# Antibody variants against a Paenibacillus discoidin domain

The target is a discoidin domain-containing protein from Paenibacillus: MSANSNTAIATTNPTPSDSTNLALGKTAVASSIEGAGFEASKATDGNSTTRWASMEGSNNEWIYVDLGTTQSVNRVKLNWEDAYAKGYKVQVSNNATTWTDAYVTTTGDGSIDDITFTANSGRYVRVLCTARGTVYGYSIFDFEVYGS

The starting antibody Fv, with its heavy (HC) and light (LC) chains each numbered sequentially, is: VH: QVQLPESGPRLVKPSETLSLTCSVSGESITSGDDFYTWIRQHPGKGLEWIGNIFTNGAAIYSPSLKTRLTISIDTSKNQFYLRLNSATAADTAVYYCARFNTPTITADGIEEKMEVWGQGTTVTVSS VL: DIVMTQSPLSLPVTPGEPASISCRSSQSLVDSRGISFLDWYLQKPGQSPQLLIYLQSYRASGVPDRFSGSGSGTYFTLKISRVEAEDVGVYYCMQDFELPFTFGQGTKVEIK

The predicted pose of the binder on its target:
Amino acid sequence: MSANSNTAIATTNPTPSDSTNLALGKTAVASSIEGAGFEASKATDGNSTTRWASMEGSNNEWIYVDLGTTQSVNRVKLNWEDAYAKGYKVQVSNNATTWTDAYVTTTGDGSIDDITFTANSGRYVRVLCTARGTVYGYSIFDFEVYGS
Amino acid sequence: QVQLPESGPRLVKPSETLSLTCSVSGESITSGDDFYTWIRQHPGKGLEWIGNIFTNGAAIYSPSLKTRLTISIDTSKNQFYLRLNSATAADTAVYYCARFNTPTITADGIEEKMEVWGQGTTVTVSS
Amino acid sequence: DIVMTQSPLSLPVTPGEPASISCRSSQSLVDSRGISFLDWYLQKPGQSPQLLIYLQSYRASGVPDRFSGSGSGTYFTLKISRVEAEDVGVYYCMQDFELPFTFGQGTKVEIK
């Protein structure tokens, strides 16, 4: 017995900016931190005046967020501090140990990077930095994750 | 050639802390994005994952052991450690440490999975 | 936790003949890209486990091509096309689809 009307799949063009930030307040882990006050959690705390900062002088650094549950992820927004990545990847994983590339660049320009990609199912989202844009390390004010 | 010998007391009394050391030789543990892990093998049973640690000290623990478990790392000694509080007979096992890489699935293919295991050390929890 | 169940638990073999071990997971190990997160290990007598197959069907470095893996979401098979004497030991399947990582109970392969 079906009293329920089928809700026709009415959303033919969902708005990309309507999603909830899945990374907000979630546990984050980073390969290094510059010092006290620059922990990975500062990139996911929703405070645009706090930042994660890696150790300086290394091209190979990363930060990931544990979304808590598996999500369909299709967008990441990065608010870089002056110490940005010219080369980096956005990756998705279910186990934090095997990563699937969702987005790759060698031409990052810092500031706000708002990245949309084909949806990937995963619990963990990582920014793997491979080339510094400055002589410093890497630093991110906000690491935001959105799904479909 | 990378080797990961495990060491520590082979006999632990119930309610005491089981403590093991994994000494890494043939490479520095500060290199790359590999991770280190503890896995144990119970007598007459299979293998059980205990937890992982990255070189920055961040650890992920098996939920069944989490409340008793600490995994830590000392990069200056090239060692990582297992502490399991309140030991019981159920903790009797061969304990392995291992290094695993973090392979990436790229548009062009899948990176090879690579593992190095220690030889294992037997720990008996008995009065 | 994902439960991994192997069959058979004991497998006597004759050298030169094929052998097959199965592994069943309590839920799908396939991700959104169609990748199956199922590994096979061999633990030879007196040795640590060694990786044979990862992601269902990829042979680890140095593993002979007589070993092959296949599967369908929740049911996985390791095949040895022609068993050799050095293939004796305990075979384990393992899932790393999600944490905690879990192993099957093992299949002991021995010469009959």
């Amino acid at each position: 017995m079906s009293a329920n009307s089928n809700t026709a799949i009415a959303t033919t063009n969902p708005t990309p900016s309507d999603s909830t930030n899945l990374a907000l307040g979630k546990t984050a882990v980073a390969s290094s931190i510059e010092g006290a006050g620059f922990e990975a959690s500062k990139a996911t705390d929703g405070n645009s005046t706090t930042r994660w900062a890696s150790m300086e002088g290394s091209n190979n650094e990363w930060i990931y967020v544990d979304l808590g549950t598996t999500q369909s992820v299709n967008r990441v927004k990065l608010n870089w501090e002056d110490a940005y990545a010219k080369g980096y990847k956005v990756q998705v994983s279910n186990n934090a140990t095997t990563w699937t590339d969702a987005y790759v660049t060698t031409t990052g320009d810092g500031s706000i990077d708002d990245i949309t990609f084909t949806a990937n199912s995963g619990r963990y989202v990582r920014v793997l930095c491979t080339a510094r844009g400055t002589v410093y390390g890497y630093s991110i004010f906000d690491f935001e994750v959105y799904g479909s | 050639q990378v080797q990961l010998p495990e060491s520590g007391p082979r006999l632990v009394k119930p309610s005491e802390t089981l403590s093991l050391t994994c000494s890494v030789s043939g490479e520095s543990i500060t290199s790359g994005d590999d991770f280190y892990t503890w896995i144990r093998q119970h007598p007459g049973k299979g293998l059980e994952w205990i937890g992982n640690i990255f070189t920055n000290g961040a650890a992920i623990y098996s939920p069944s052991l989490k409340t008793r478990l600490t995994i830590s790392i000392d990069t200056s000694k090239n060692q990582f450690y297992l502490r399991l509080n309140s030991a019981t007979a159920a903790d009797t096992a061969v304990y392995y440490c291992a290094r695993f890489n973090t392979p990436t699935i790229t548009a062009d293919g899948i990176e090879e999975k690579m593992e190095v295991w220690g030889q294992g050390t037997t720990v008996t929890v008995s009065s | 936790d994902i439960v991994m169940t192997q069959s058979p638990l004991s497998l006597p073999v004759t050298p030169g003949e094929p052998a097959s071990i199965s592994c069943r997971s309590s839920q799908s190990l396939v991700d959104s890209r169609g990748i199956s997160f199922l590994d096979w290990y061999l633990q030879k007598p007196g040795q640590s486990p060694q990786l044979l197959i990862y992601l269902q069907s990829y042979r680890a470095s140095g593993v002979p091509d007589r070993f092959s893996g296949s599967g369908s979401g929740t049911y996985f098979t390791l095949k040895i096309s022609r068993v050799e004497a050095e293939d004796v030991g305990v075979y384990y399947c393992m899932q790393d689809f999600e944490l905690p990582f879990t192993f099957g109970q093992g299949t002991k392969v021995e010469i009959k």

All structures and binding effects here come from computational prediction, with no laboratory measurement behind them.

## CDR-H3 and the strand around target Trp99

The first variant combines HC P103F and T104I with LC D31E and L99F. HC Pro103 makes a backbone hydrogen bond with target Trp99, and HC Thr104 hydrogen-bonds to target Gln91. LC Asp31 grazes target Asn94, and LC Leu99 grazes target Asn95 and Tyr124. Do you think predicted affinity goes up or down?

Result: Down, so the starting design remains the incumbent. HC Phe103 adds a backbone bond to target Thr97 and packs on Thr98, while LC Phe99 meets target Asn95. However, the bond to target Gln91 disappears, as do HC Phe54's packing on target Trp62 and LC Ser32's bond to target Ser121. No single substitution can be blamed.

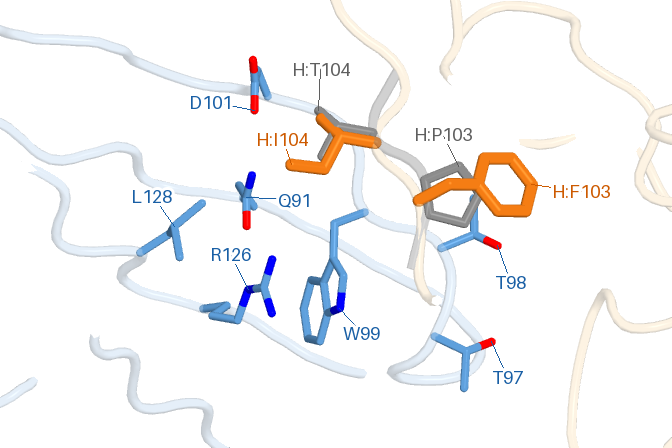
HC T104I and P103F near target Gln91, Thr97, Thr98 and Trp99, with old side chains gray, new ones orange and target residues blue. The close-ups each come from a single predicted structure, whose polar contacts are dashed; only those that persist from model to model count as bonds in the text.

HC P103L alone replaces the proline that bonds to target Trp99. Would it hurt the modelled grip?

Result: No, it improves the prediction and becomes the incumbent. HC Leu103 keeps that bond, adds a backbone bond to target Thr97 and packs on Thr98. Unlike proline, leucine has a backbone NH to donate, which probably helps the loop pair with the target strand. The gain comes despite HC Thr104 losing its bond to target Gln91.

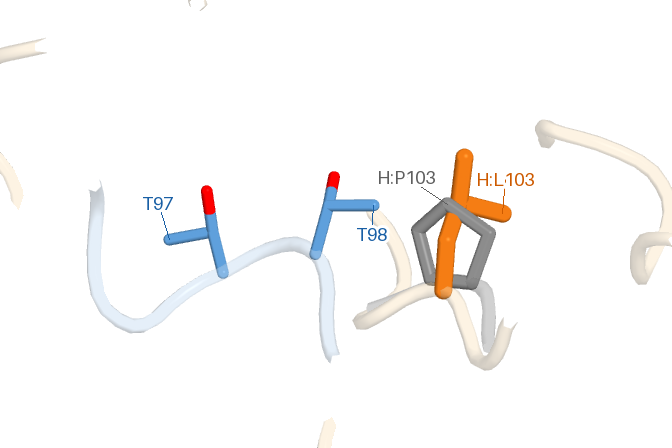
HC P103L beside target Thr97 and Thr98.

HC F35V shrinks a CDR-H1 ring that rests on target Thr97. Is predicted binding stronger or weaker?

Result: Neither; it is about equal, and the incumbent stays. HC Val35 still reaches target Thr97, and HC Phe100 now packs there too, perhaps making up for the missing ring.

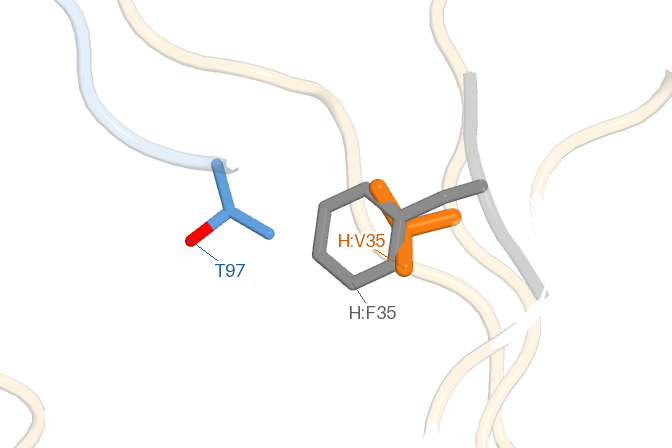
HC F35V beside target Thr97.

## CDR-L1, CDR-H2 and the flanking surfaces

Next come HC A58L and T104P with LC S32L and L99A. HC Ala58 packs on target Val29, and HC Thr104 skims the area around target Gln91. LC Ser32 sits against target Ser121 and bonds to its backbone, while LC Leu99 leans on target Asn95. Should we expect a boost?

Result: No, a steep decline is predicted, and the variant is dropped. The model cannot place the antibody with confidence, so there are no new contacts to interpret. Proline might distort the strand-pairing loop, but that is only a guess.

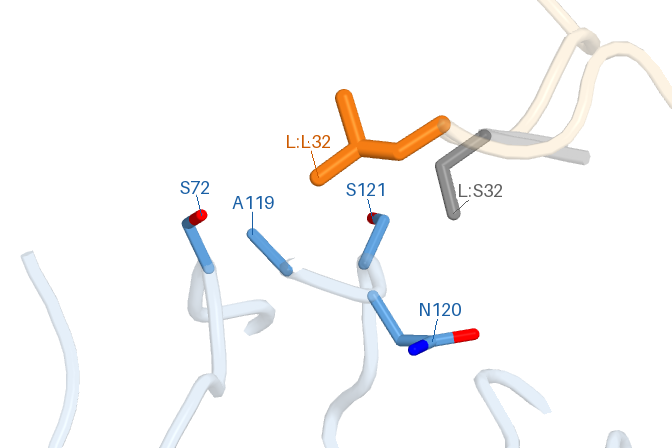
LC S32L with target Ala119, Asn120 and Ser121.

Now take HC T55A, N56V and I60F with LC S32D. HC Thr55 has no lasting contact, HC Asn56 bonds to the backbone of target Ala30, and HC Ile60 brushes target Tyr64 and Ala96. LC Ser32 holds target Ser121. Would this disrupt modelled binding?

Result: No, predicted binding improves, and all four substitutions carry forward. HC Val56 trades its predecessor's bond for packing on target Ser31 and Trp62, and HC Phe60 covers target Ala96 and Tyr124. LC Asp32 lies against target Asn120 and bonds to both the backbone and side chain of Ser121, a natural job for a carboxylate. HC Ala55 stays out of contact, and HC Phe54 leaves target Tyr64. The credit belongs to the group.

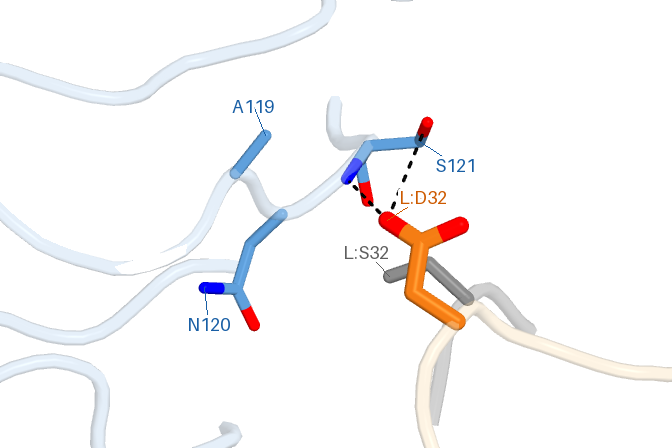
LC S32D beside target Ala119, Asn120 and Ser121.

HC D33E lengthens an acidic side chain that only just reaches target Trp62 and Arg126. Which way would you say computed affinity moves?

Result: Neither direction, it seems, so the incumbent stands. HC Glu33 forms a salt bridge with target Arg126, but pairing charges may gain little over leaving them in water.

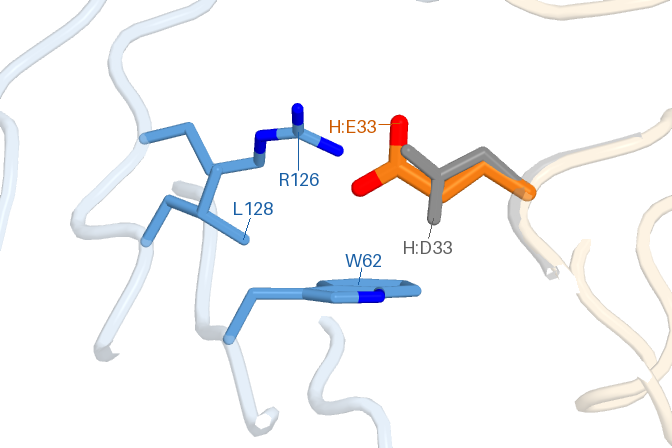
HC D33E near target Trp62 and Arg126.

Another variant joins HC D33G and I105D to LC D32G and D96E. HC Asp33 lightly touches target Trp62 and Arg126. HC Ile105 packs on target Thr98 and Thr100, with backbone bonds to Trp99 and Asp101. LC Asp32 holds target Ser121, and the backbone of LC Asp96 bonds to target Asn95. Would the predicted grip suffer?

Result: Yes, it weakens, and none is kept. Both glycines lose steady contact, while LC Glu96 retains its bond. HC Asp105 keeps the backbone pairing but loses the packing, and its charge may sit poorly near target Asp101.

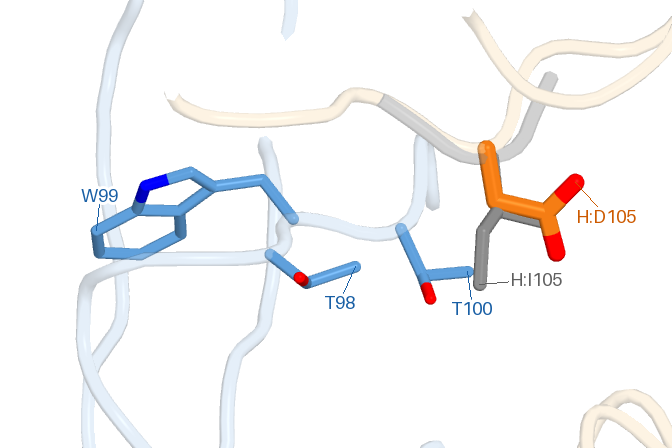
HC I105D beside target Thr98, Trp99 and Thr100.

LC D32Y alone swaps the aspartate at target Asn120 and Ser121 for an aromatic ring. Stronger or weaker in the model?

Result: Weaker, so the aspartate stays. LC Tyr32 packs on and bonds to target Asn120 but gives up Ser121. A short polar side chain probably fits that loop better.

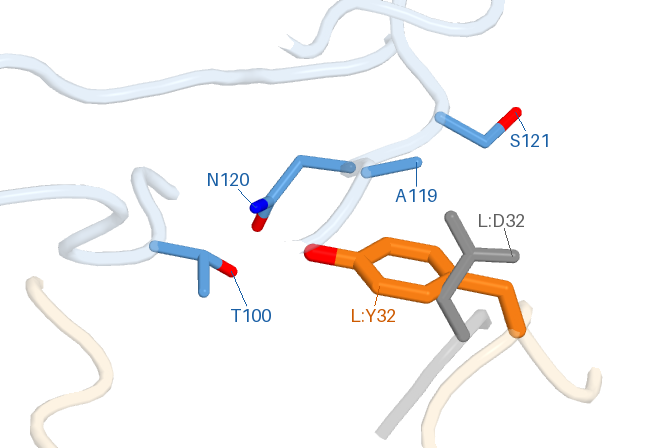
LC D32Y near target Asn120 and Ser121.

Consider HC V56L with LC D32S, R33S and L99Q. HC Val56 packs on target Ser31 and Trp62, and LC Asp32 holds target Ser121. LC Arg33 rests on target Thr100, and LC Leu99 on target Asn95. Is a boost likely?

Result: No, the model predicts a decline, and the incumbent holds. HC Leu56 exchanges target Trp62 for Ser32. LC Ser32 lacks the bond to target Ser121's side chain, and LC Ser33 scarcely reaches target Thr100. These losses may outweigh LC Gln99's new bond to the backbone of target Asn95 and LC Phe97's packing on target Asn94.

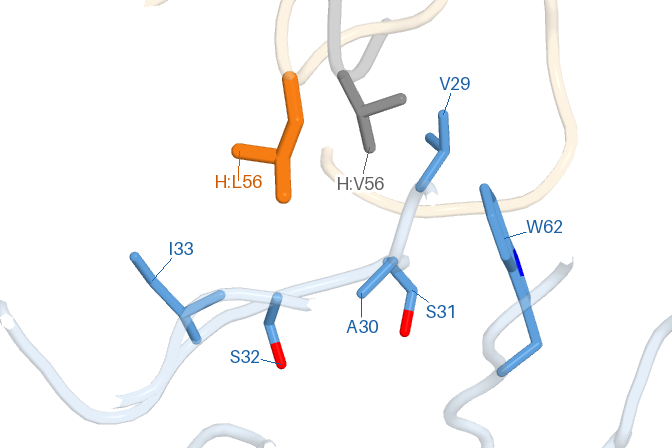
HC V56L near target Ser31, Ser32 and Trp62.

## Around target Asn120, Ser31 and Thr100

HC F54L, T106S and D108F arrive with LC R33N. HC Phe54 grazes target Ala96 and Thr97, HC Thr106 grazes target Lys89 and Asp101, and HC Asp108 has no stable contact. LC Arg33 packs on target Thr100. Would they disrupt predicted binding?

Result: No, they enhance it in the model, giving a new incumbent. LC Asn33 hydrogen-bonds to target Asn120, a plausible pairing of amides. HC Leu54 only brushes target Trp62 and Tyr64, HC Ser106 brushes target Asp101, and HC Phe108 makes no steady contact. The new bond is the clearest change, though its contribution is not isolated.

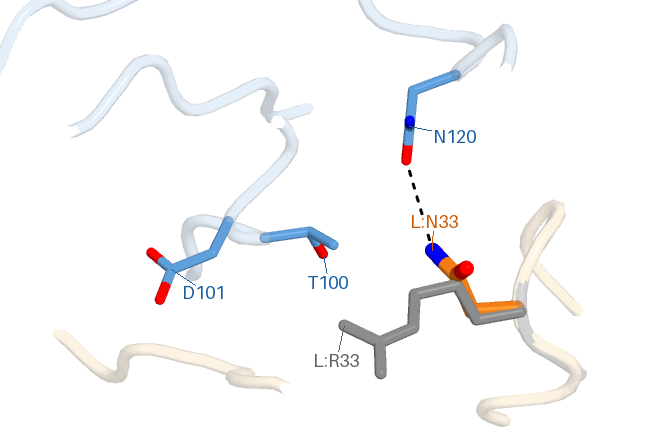
LC R33N with target Thr100, Asp101 and Asn120.

HC V56N and L103P restore two starting residues, alongside LC D96T and F97Y. HC Val56 packs on target Ser31, and HC Leu103 engages target Thr97, Thr98 and Trp99. LC Asp96 bonds through its backbone to target Asn95, and LC Phe97 skims target Asn94 and Asn95. What is your guess for predicted affinity, up or down?

Result: Far down, and the variant is discarded. HC Pro103 keeps only the bond to target Trp99, undoing contacts that came with an earlier gain. HC Asn56 returns to target Ala30, and the LC substitutions leave their own contacts unchanged. Extra packing by HC Phe35, HC Leu54 and LC Phe101 does not compensate.

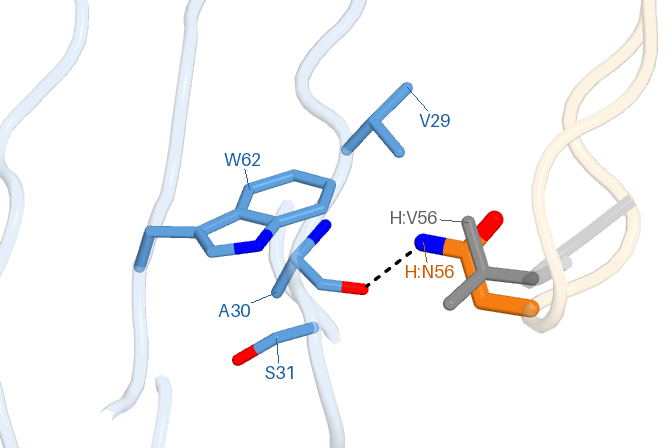
HC V56N near target Ala30, Ser31 and Trp62.

HC V56L now appears alone, enlarging the valine on target Ser31. Would that hurt the computed grip?

Result: Yes, predicted binding weakens, so valine stays. HC Leu56 packs on target Ser31 and Ser32, and HC Thr104 regains its bond to target Gln91. These contacts do not explain the decline; valine's compact shape may simply fit better.

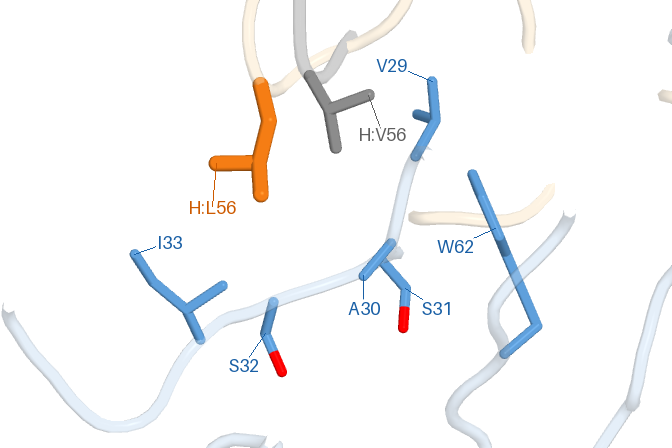
HC V56L beside target Ser31 and Ser32.

HC I105M replaces the isoleucine lying across target Thr98 and Thr100. Which word fits the prediction, stronger or weaker?

Result: Neither; it is about level, and isoleucine stays. HC Met105 preserves the packing and backbone bonds, suggesting that either hydrophobic side chain can cover the threonines. LC Asn33 loses its bond to target Asn120 without evident cost.

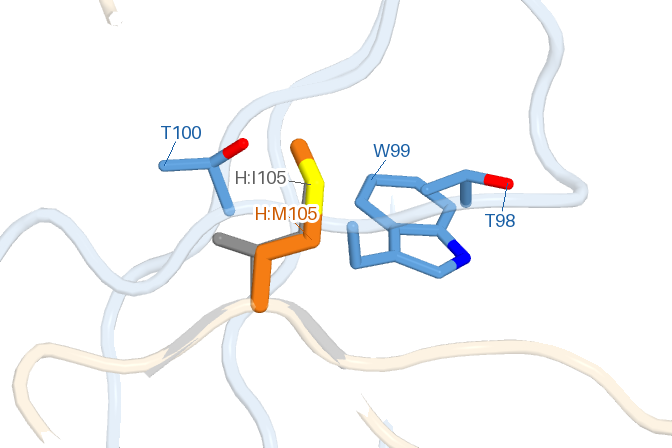
HC I105M beside target Thr98, Trp99 and Thr100.

HC I105Q comes with LC D32F, F37Y and E98N. HC Ile105 covers target Thr98 and Thr100, and LC Asp32 bonds to target Ser121. LC Phe37 packs on target Thr98, and LC Glu98 grazes target Asn94. Should we expect better binding?

Result: No, expect a decline; the incumbent stands. HC Gln105 bonds to target Thr100 but leaves Thr98. LC Phe32 packs along target Ala119 to Ser121 without hydrogen bonds, and LC Asn33 loses its bond too. LC Tyr37 and Asn98 keep their predecessors' contacts. As with tyrosine, a ring at LC position 32 may be a poor trade.

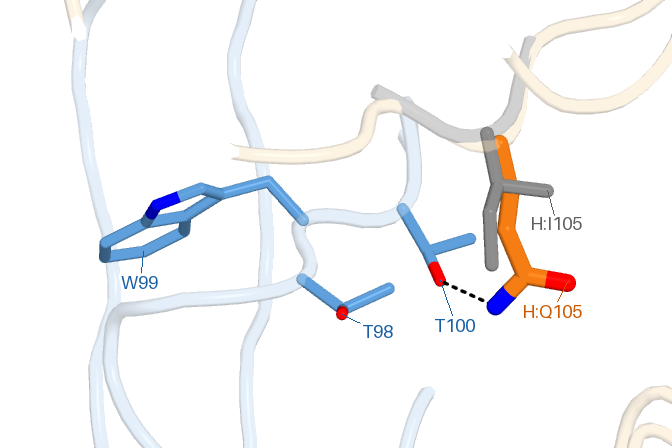
HC I105Q beside target Thr98, Trp99 and Thr100.

## CDR-H1 and the loop from target Asn95 to Thr97

HC F35H puts a polar ring where phenylalanine meets target Thr97. Would it disrupt modelled binding?

Result: No, the prediction looks undisturbed, and the incumbent remains. HC His35 packs on target Ala96 and Thr97 and bonds to Ala96's backbone. HC Asp33 and LC Phe101 also gain packing, yet no benefit follows. Together with the valine result, this suggests a tolerant position.

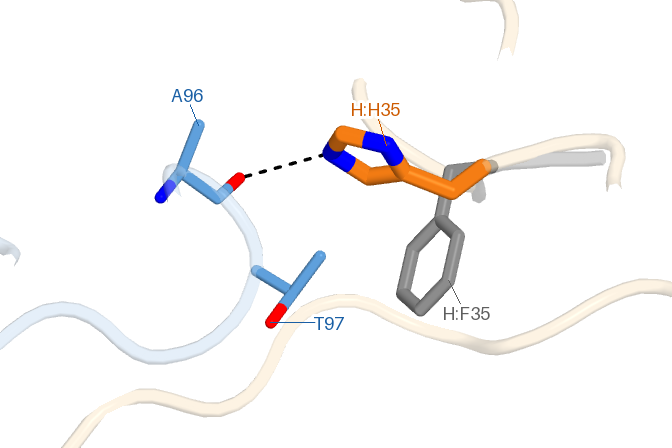
HC F35H beside target Ala96 and Thr97.

Take HC F35W and S106F with LC D96H and L99F. HC Phe35 packs on target Thr97, and HC Ser106 grazes target Asp101. LC Asp96 and Leu99 meet target Asn95 through a backbone bond and packing, respectively. Would you call predicted affinity up or down?

Result: Sharply down, so none is kept. HC Trp35 adds packing and a bond at target Ala96, and the other substituted positions retain their contacts. HC Leu54 gains packing on target Trp62, while LC Asn33 loses its bond. This hardly explains so large a fall, although the added bulk could strain the loops.

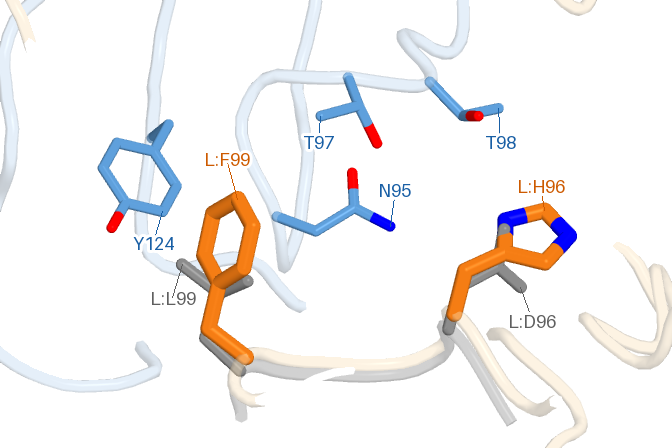
LC L99F and D96H near target Asn95, Thr97, Thr98 and Tyr124.

HC D33E and T102V are paired with LC D31N and L38V. In this incumbent, HC Asp33 forms a salt bridge with target Arg126, and HC Thr102 packs on target Thr97. LC Asp31 brushes target Thr100, and LC Leu38 has no persistent contact. Would the predicted grip suffer?

Result: No, it should hold steady, and the incumbent stays. HC Val102 keeps the packing, LC Asn31 bonds to target Thr100, and HC Thr104 bonds to target Gln91. The salt bridge and LC Asn33's bond vanish, and LC Val38 stays out of contact. Gains and losses may cancel.

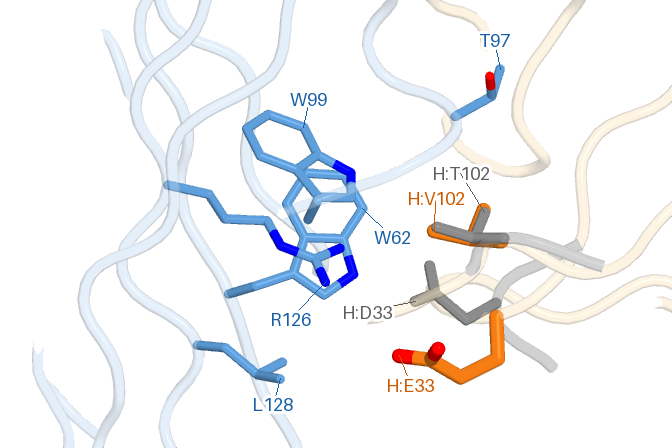
HC T102V and D33E near target Trp62, Thr97 and Arg126.

## What this target wants

The best design carries HC F54L, T55A, N56V, I60F, P103L, T106S and D108F with LC S32D and R33N. It has a confidently modelled interface and is predicted to bind far better than the start.

Its sequence is: VH: QVQLPESGPRLVKPSETLSLTCSVSGESITSGDDFYTWIRQHPGKGLEWIGNILAVGAAFYSPSLKTRLTISIDTSKNQFYLRLNSATAADTAVYYCARFNTLTISAFGIEEKMEVWGQGTTVTVSS VL: DIVMTQSPLSLPVTPGEPASISCRSSQSLVDDNGISFLDWYLQKPGQSPQLLIYLQSYRASGVPDRFSGSGSGTYFTLKISRVEAEDVGVYYCMQDFELPFTFGQGTKVEIK

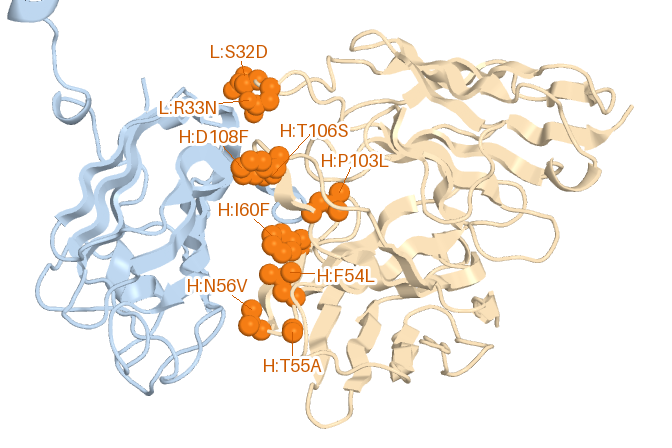
The final complex, with the target pale blue, the binder pale orange and side chains that differ from the start as orange spheres.

The predictions favor a CDR-H3 that pairs backbone to backbone with target Thr97, Trp99 and Asp101. Leucine at HC 103 is the one improvement shown in isolation. HC 105 appears to want a hydrophobic side chain, isoleucine or methionine, over target Thr98 and Thr100, with LC Phe37 also packing on that Thr98.

Around this core, the predictions favor aspartate at LC 32 for target Ser121 and compact valine at HC 56 for target Ser31. HC Phe60 on target Ala96 and Tyr124, and LC Asn33 at target Asn120, belong to successful groups but are untested alone. LC Asp96, Leu99 and Phe101 surround target Asn95. HC 35 accepts phenylalanine, valine or histidine, and the salt bridge to target Arg126 seems optional.

The predictions argue against proline at HC 103, leucine at HC 56 and tyrosine at LC 32. On weaker evidence from combined variants, they also discourage polar side chains at HC 105 and several bulky substitutions at once. An added contact alone is no assurance of better predicted binding.